The target, an anti-anti-sigma factor from Azoarcus: MSHPADTDQPDAEDRLRVALTGDVDIYAAETLKAQLLDQLLRTRVLELDLAEVSLIDTAGMQILVLLKRTAEREGRELRLSQHSATAAEAIQFLGLGPFFGDPLPIQPQWT

The starting binder, a nanobody (VHH): DVQLVESGGGLVQPGGSLRLSCAASESSLSEPAMAWYRQGPGEQRELVAVIISKSMSIYADSVKGRFTISRDNAKNMVYLLMSNLRPEDTAVYYCNRNPSGPWGQGTQVTVSS

Structure prediction before any mutation:
Amino acid sequence: MSHPADTDQPDAEDRLRVALTGDVDIYAAETLKAQLLDQLLRTRVLELDLAEVSLIDTAGMQILVLLKRTAEREGRELRLSQHSATAAEAIQFLGLGPFFGDPLPIQPQWT
Amino acid sequence: DVQLVESGGGLVQPGGSLRLSCAASESSLSEPAMAWYRQGPGEQRELVAVIISKSMSIYADSVKGRFTISRDNAKNMVYLLMSNLRPEDTAVYYCNRNPSGPWGQGTQVTVSS
Repeated sequence: MSHPADTDQPDAEDRLRVALTGDVDIYAAETLKAQLLDQLLRTRVLELDLAEVSLIDTAGMQILVLLKRTAEREGRELRLSQHSATAAEAIQFLGLGPFFGDPLPIQPQWT
Repeated sequence: DVQLVESGGGLVQPGGSLRLSCAASESSLSEPAMAWYRQGPGEQRELVAVIISKSMSIYADSVKGRFTISRDNAKNMVYLLMSNLRPEDTAVYYCNRNPSGPWGQGTQVTVSS
């Protein structure tokens, strides 16, 4: 695991890390898509911290899939990390682990 | 036309707190995304926080756990509660619906001992 970023040297052109908090769902979908696509296209690597995600529904997952496809098309990288149990379960339920390619955290998601 | 007015900035010691306010001139704030951005000396404007919906927000990694964005639709207000402030948080803070602009005057936050 890499060190937490120190706040005295932002590296926005190479990497941007943002935290998603709450319900990644149909009610957030249009706004989230616009916001995250903008961020993705401004950086080489966009990392989404999913630790505080409490729900991902089908619309939310479609946004993450779109971001991944867009990153590949534009020669950029999308990383998902720190998955909450709910986020990890949603990705596993839909069989999207290999598509995203990020390691799921070793958390008690099966307990 | 809708005017967005930032306020609540000031000079604080490291570790201090401030609450920034963003007031809209009309009810157009109902359910649309609102964001706080900041621009430090000689830097590009960067995203700080976005309230996406009643139950979803986005935070820059540098402010995660220290800042909270919130909304009061009855008052047409969006807030940024800033705690555990650091010298690196020194910037002019802007609220905005549309990152293409236009931008307001912003509110200065200075964190210095």

The site combined a target strand (Arg17 to Thr21), the following loop (Gly22 to Val24) and a helix (Tyr27 to Gln39). The nanobody's CDR2 ran alongside the strand and loop, its Ser55, Ser57 and Tyr59 forming backbone hydrogen bonds with target Asp23, Thr21 and Ala19, respectively. Binder Ile52, Met56 and Ile58 covered the largely hydrophobic surface between strand and helix, while framework Asp61 and Lys64 made salt bridges to target Arg17 and Asp49.

All structures and outcomes here were computed, and none was measured experimentally. Numbering is sequential along each chain and follows no antibody scheme. Every substitution was in the binder, and "the parent" means the best design at that point.

## Mutant 1: positions 50 and 59

Valine 50 to proline was combined with tyrosine 59 to histidine. Val50 had touched target Gln35, and Tyr59 had rested on Thr21 while bonding to the Ala19 backbone. The mutant underperformed badly in silico, with no reliable binding mode. Proline may have distorted the binder's strand, but the two effects could not be separated.

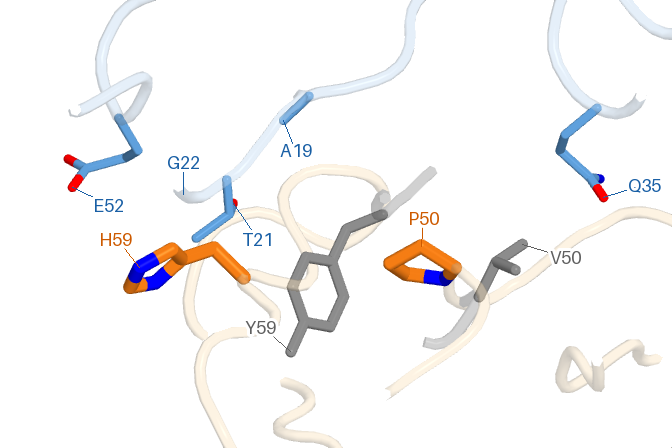
Valine 50 to proline and tyrosine 59 to histidine are overlaid on the parent's pose near target Ala19, Thr21 and Gln35, with old side chains gray, new ones orange and target residues blue. Each close-up shows one of several predicted models, with close polar atoms joined by dashes; the text follows the consensus of the predictions, so the two can differ.

## Mutant 2: position 59

Tyrosine 59 to aspartate replaced the ring lying against target Thr21. Predicted affinity fell sharply, and the binder could not be placed with confidence. A short, charged side chain probably could not stand in for the ring's broad packing surface.

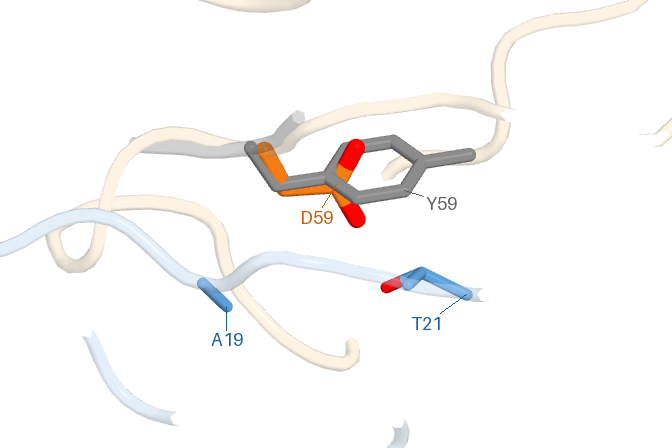
Tyrosine 59 to aspartate is overlaid on the parent's pose beside target Ala19 and Thr21.

## Mutant 3: position 58

Isoleucine 58 to phenylalanine altered a residue nestled among target Val18, Leu20, Leu32 and Gln35. This mutant was expected to be a much weaker binder, and it gave no dependable complex. Phenylalanine is also hydrophobic, so its size and shape were the likely problem.

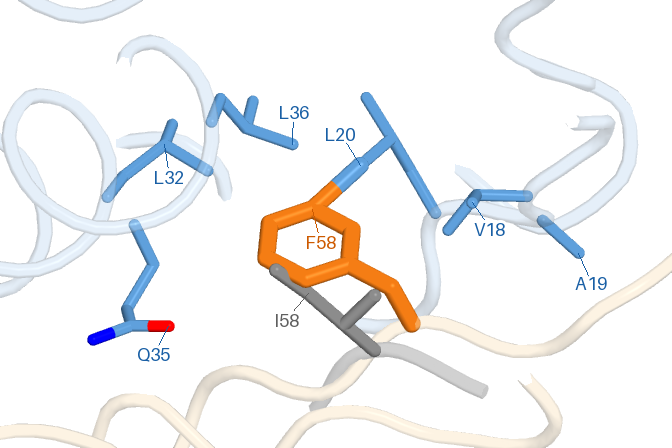
Isoleucine 58 to phenylalanine is shown among target Val18, Leu20, Leu32 and Gln35.

## Mutant 4: positions 57 and 58

Serine 57 to histidine came with isoleucine 58 to tryptophan. Ser57 had paired with the backbone of target Thr21, while Ile58 sat between strand and helix. The modelled interface deteriorated severely, leaving the binding mode uncertain. Crowding by tryptophan would agree with the phenylalanine result, though histidine may have contributed.

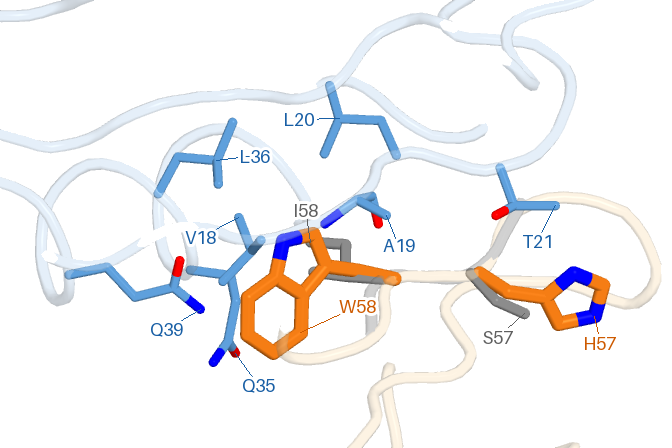
Serine 57 to histidine and isoleucine 58 to tryptophan are superimposed on the parent's pose near target Val18, Leu20, Thr21 and Gln35.

## Mutant 5: position 55

Serine 55 to glycine changed a residue that lay against target Asp23 and bonded to its backbone. A large decrease in predicted affinity followed. Gly55 lost both interactions and only grazed target Thr21; binder Ser53 left Ala28, while Met56 picked up Gly22. Glycine's flexibility probably loosened the CDR2 turn.

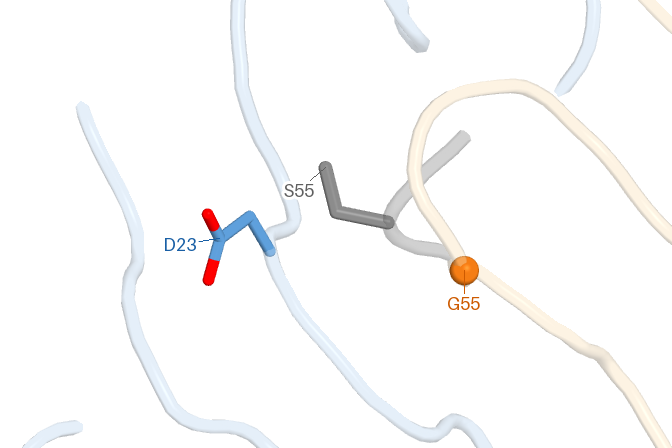
Serine 55 to glycine is shown beside target Asp23.

## Mutant 6: position 55

Serine 55 to lysine put a long, positive side chain at the same contact with target Asp23. The mutant outperformed the starting design in silico and became the parent. Lys55 kept the backbone bond and packing, so the contacts did not explain the gain. Attraction to the acidic Asp23 was plausible, although no salt bridge appeared.

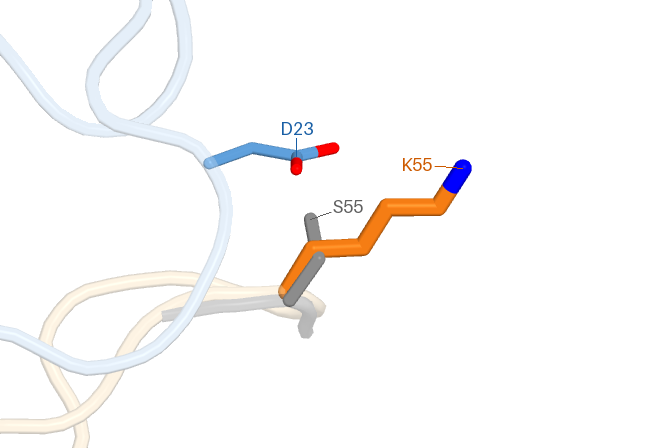
Serine 55 to lysine is shown beside target Asp23.

## Mutant 7: position 58

Isoleucine 58 to threonine replaced a side chain that, in the new parent, touched target Val18, Leu20 and Leu36. Predicted affinity dropped steeply, and no convincing complex emerged. Threonine keeps the branching but is smaller and polar, which probably left this hydrophobic patch poorly filled.

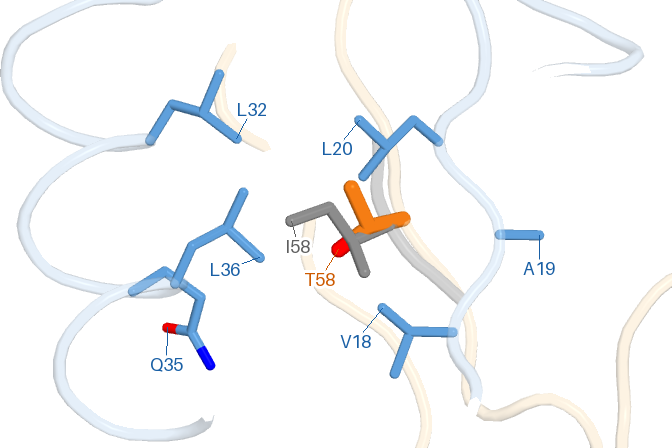
Isoleucine 58 to threonine is overlaid on the parent's pose among target Val18, Leu20 and Leu36.

## Mutant 8: positions 52 and 59

Isoleucine 52 to threonine was paired with tyrosine 59 to phenylalanine. Ile52 had spanned target Ala28, Thr31, Leu32 and Gln35, and Tyr59 had engaged Ala19 and Thr21. The pair greatly underperformed the parent in silico. Thr52 retained only Thr31, Phe59 kept only the Ala19 backbone bond, and binder Met56 lost Asp23 and Ala28. Thinner CDR2 packing apparently outweighed new hydrogen bonds elsewhere, though neither substitution was tested alone.

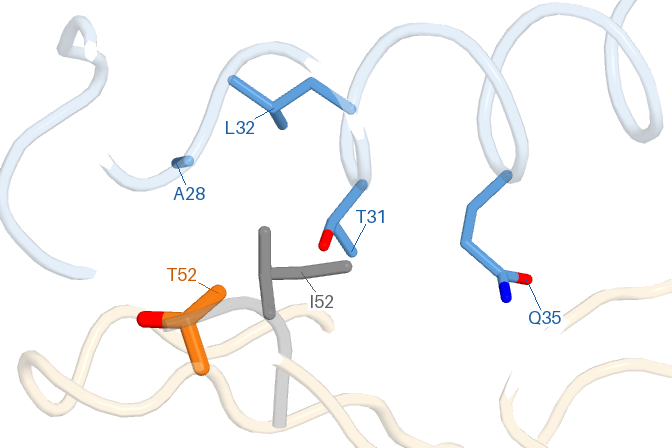
Isoleucine 52 to threonine is shown against target Ala28, Thr31, Leu32 and Gln35.

## Mutant 9: position 52

Isoleucine 52 to glutamine introduced an amide where the parent leaned on the target helix from Ala28 to Gln35. Predicted affinity was essentially unchanged, and the parent was kept. Gln52 touched target Ala28 and hydrogen-bonded to Thr31 and the Tyr27 backbone. These bonds, with a new one from binder Tyr37 to Gln35, may have offset the lost hydrophobic packing.

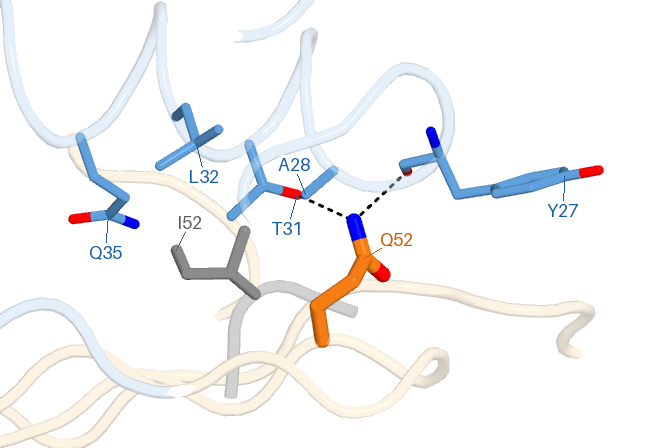
Isoleucine 52 to glutamine is shown near target Tyr27, Ala28 and Thr31.

## Mutant 10: position 52

Isoleucine 52 to leucine moved the branch point of the side chain covering target Ala28, Thr31, Leu32 and Gln35. The modelled interface deteriorated greatly. Leu52 held Thr31 and Leu32 but lost the others, suggesting that hydrophobicity was insufficient without a matching shape.

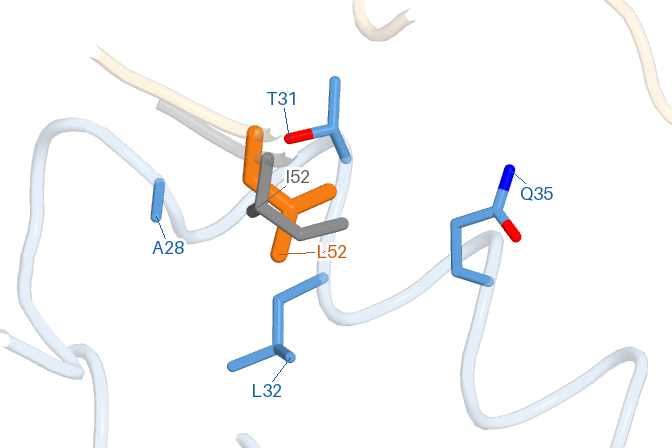
Isoleucine 52 to leucine is shown against target Ala28, Thr31, Leu32 and Gln35.

## Mutant 11: position 59

Tyrosine 59 to proline changed the residue bonded to target Ala19 and resting on Thr21. Far weaker binding was predicted, with no trustworthy placement. Proline lacks both an amide hydrogen and an aromatic ring, so it probably disrupted strand pairing as well as packing.

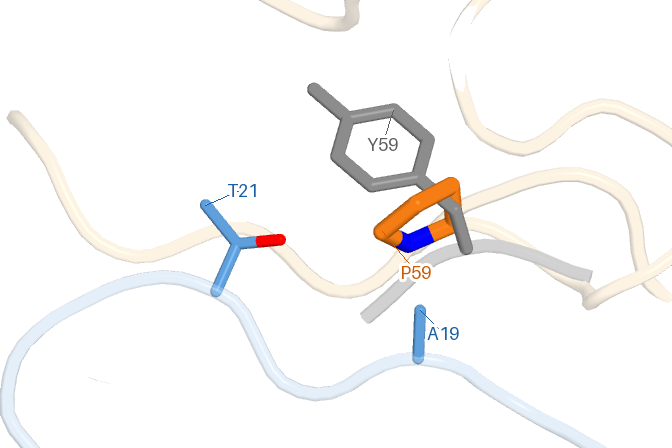
Tyrosine 59 to proline is superimposed on the parent's pose beside target Ala19 and Thr21.

## Mutant 12: position 52

Isoleucine 52 to methionine lengthened the side chain touching target Ala28, Thr31, Leu32 and Gln35. In silico, the mutant underperformed by a wide margin, and its contacts could not be assigned. Methionine may have offered neither isoleucine's compact fit nor glutamine's hydrogen bonds.

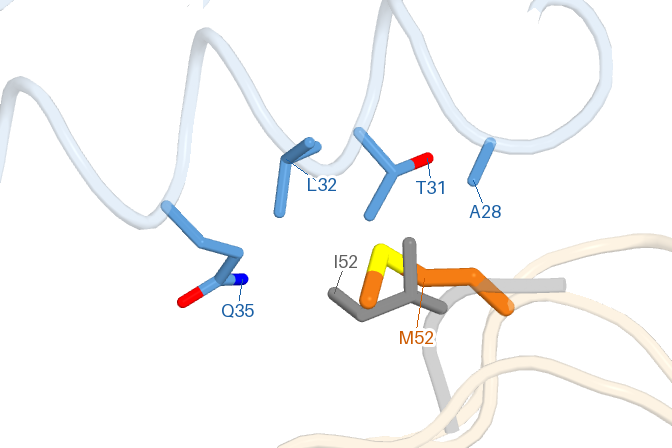
Isoleucine 52 to methionine is shown against target Ala28, Thr31, Leu32 and Gln35.

## Mutant 13: positions 52 and 56

Isoleucine 52 to asparagine accompanied methionine 56 to isoleucine. Ile52 had lain on the target helix, and Met56 had reached Leu20, Asp23, Val24, Ala28 and Leu32. Predicted affinity decreased drastically, and the binder's position was uncertain. Either substitution could have disturbed their shared packing on target Ala28 and Leu32.

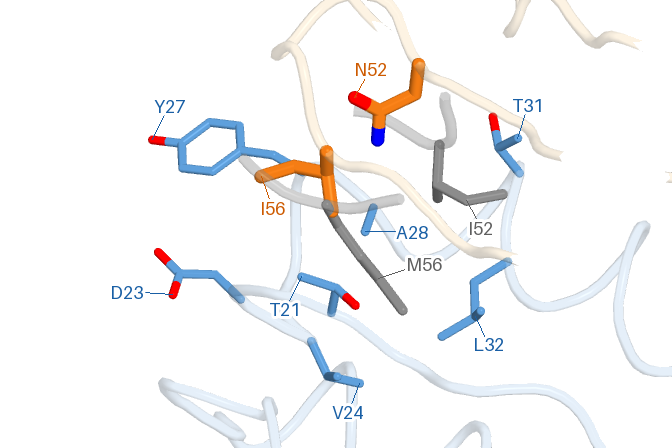
Isoleucine 52 to asparagine and methionine 56 to isoleucine are overlaid on the parent's pose near target Val24, Ala28, Thr31 and Leu32.

## Mutant 14: positions 52 and 55

Isoleucine 52 to leucine and lysine 55 to methionine altered the contacts with the target helix and Asp23, respectively. The result was expected to be a far weaker binder and yielded no reliable complex. Leucine alone had already been costly, so methionine's share was unclear.

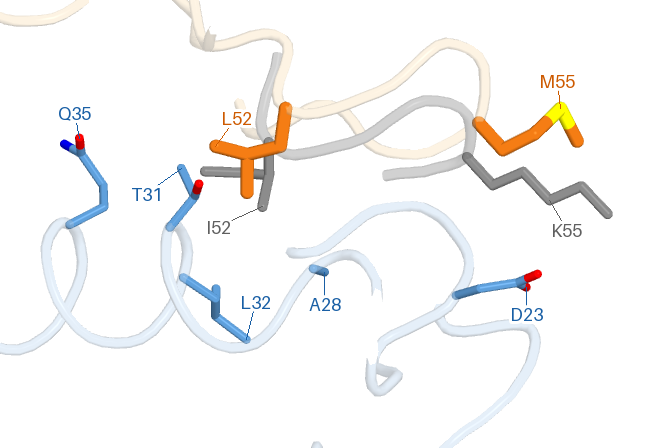
Isoleucine 52 to leucine and lysine 55 to methionine are overlaid on the parent's pose near target Asp23, Ala28, Thr31 and Leu32.

## Mutant 15: position 53

Serine 53 to leucine enlarged a residue touching target Ala28. The modelled interface became much worse. Leu53 met target Tyr27 instead, binder Ile52 lost Leu32 and Gln35, and Lys55 traded its backbone bond with Asp23 for a salt bridge. The added bulk probably displaced CDR2, at a cost that the charge pair could not repay.

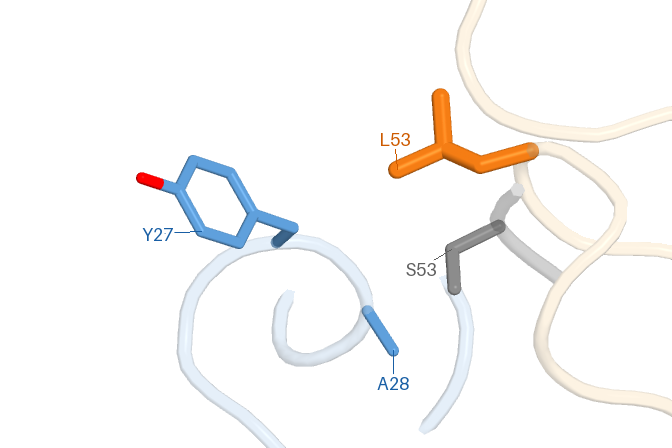
Serine 53 to leucine is shown beside target Tyr27 and Ala28.

## Mutant 16: positions 56 and 99

Methionine 56 to leucine was combined with proline 99 to threonine. Met56 had touched target Leu20, Asp23, Val24, Ala28 and Leu32, whereas Pro99, in CDR3, had no persistent contact. Predicted affinity increased, and this mutant became the parent. Leu56 exchanged Leu20 for Gly22 and kept the rest, while Thr99 likewise made no lasting contact. Leucine may have fitted the target loop better, but an indirect effect of Thr99 could not be excluded.

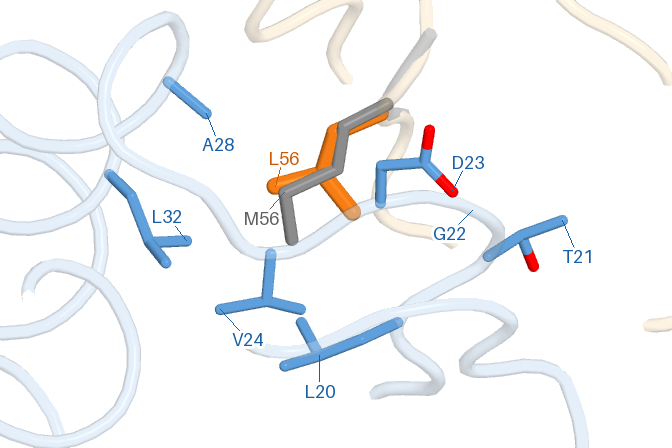
Methionine 56 to leucine is shown among target Leu20, Gly22, Asp23, Val24, Ala28 and Leu32.

## Mutant 17: positions 52 and 57

Isoleucine 52 to valine and serine 57 to threonine changed residues that met the target helix and the Thr21 backbone, respectively. The mutant roughly matched the parent in silico and was not carried forward. Val52 kept target Ala28, Thr31 and Leu32 but lost Gln35, and Thr57 preserved the backbone bond. Gains elsewhere, including binder Tyr37 bonding to Gln35, may have balanced losses such as the salt bridge from binder Lys64 to Asp49.

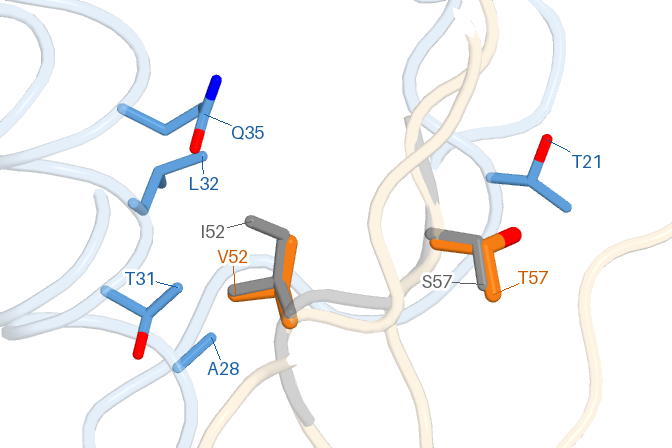
Isoleucine 52 to valine and serine 57 to threonine are shown near target Thr21, Ala28, Thr31 and Leu32.

## What the predictions favored

Mutant 16 was the best design, carrying serine 55 to lysine, methionine 56 to leucine and proline 99 to threonine. Its interface was modelled confidently, and it was expected to bind far more strongly than the starting nanobody.

Its sequence: DVQLVESGGGLVQPGGSLRLSCAASESSLSEPAMAWYRQGPGEQRELVAVIISKKLSIYADSVKGRFTISRDNAKNMVYLLMSNLRPEDTAVYYCNRNTSGPWGQGTQVTVSS

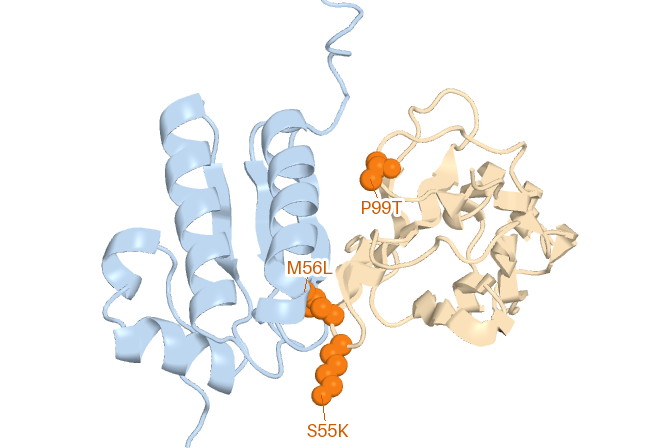
The whole final complex is shown with the target pale blue, the binder pale orange and the side chains that differ from the start as orange spheres.

The predictions favored a CDR2 whose backbone at positions 55, 57 and 59 paired with target Asp23, Thr21 and Ala19, flanked by the salt bridges of binder Asp61 and Lys64. The preferred binder side chains were isoleucine at 58 for the hydrophobic patch, tyrosine at 59 over Thr21, a small serine at 53, lysine at 55 beside Asp23, and leucine at 56, tested only with Thr99. Position 52 suited isoleucine, while hydrogen-bonding glutamine, or valine alongside Thr57, did about as well.

The substitutions to avoid, by these predictions, were phenylalanine or threonine at 58, aspartate or proline at 59, glycine at 55, leucine at 53, and leucine or methionine at 52.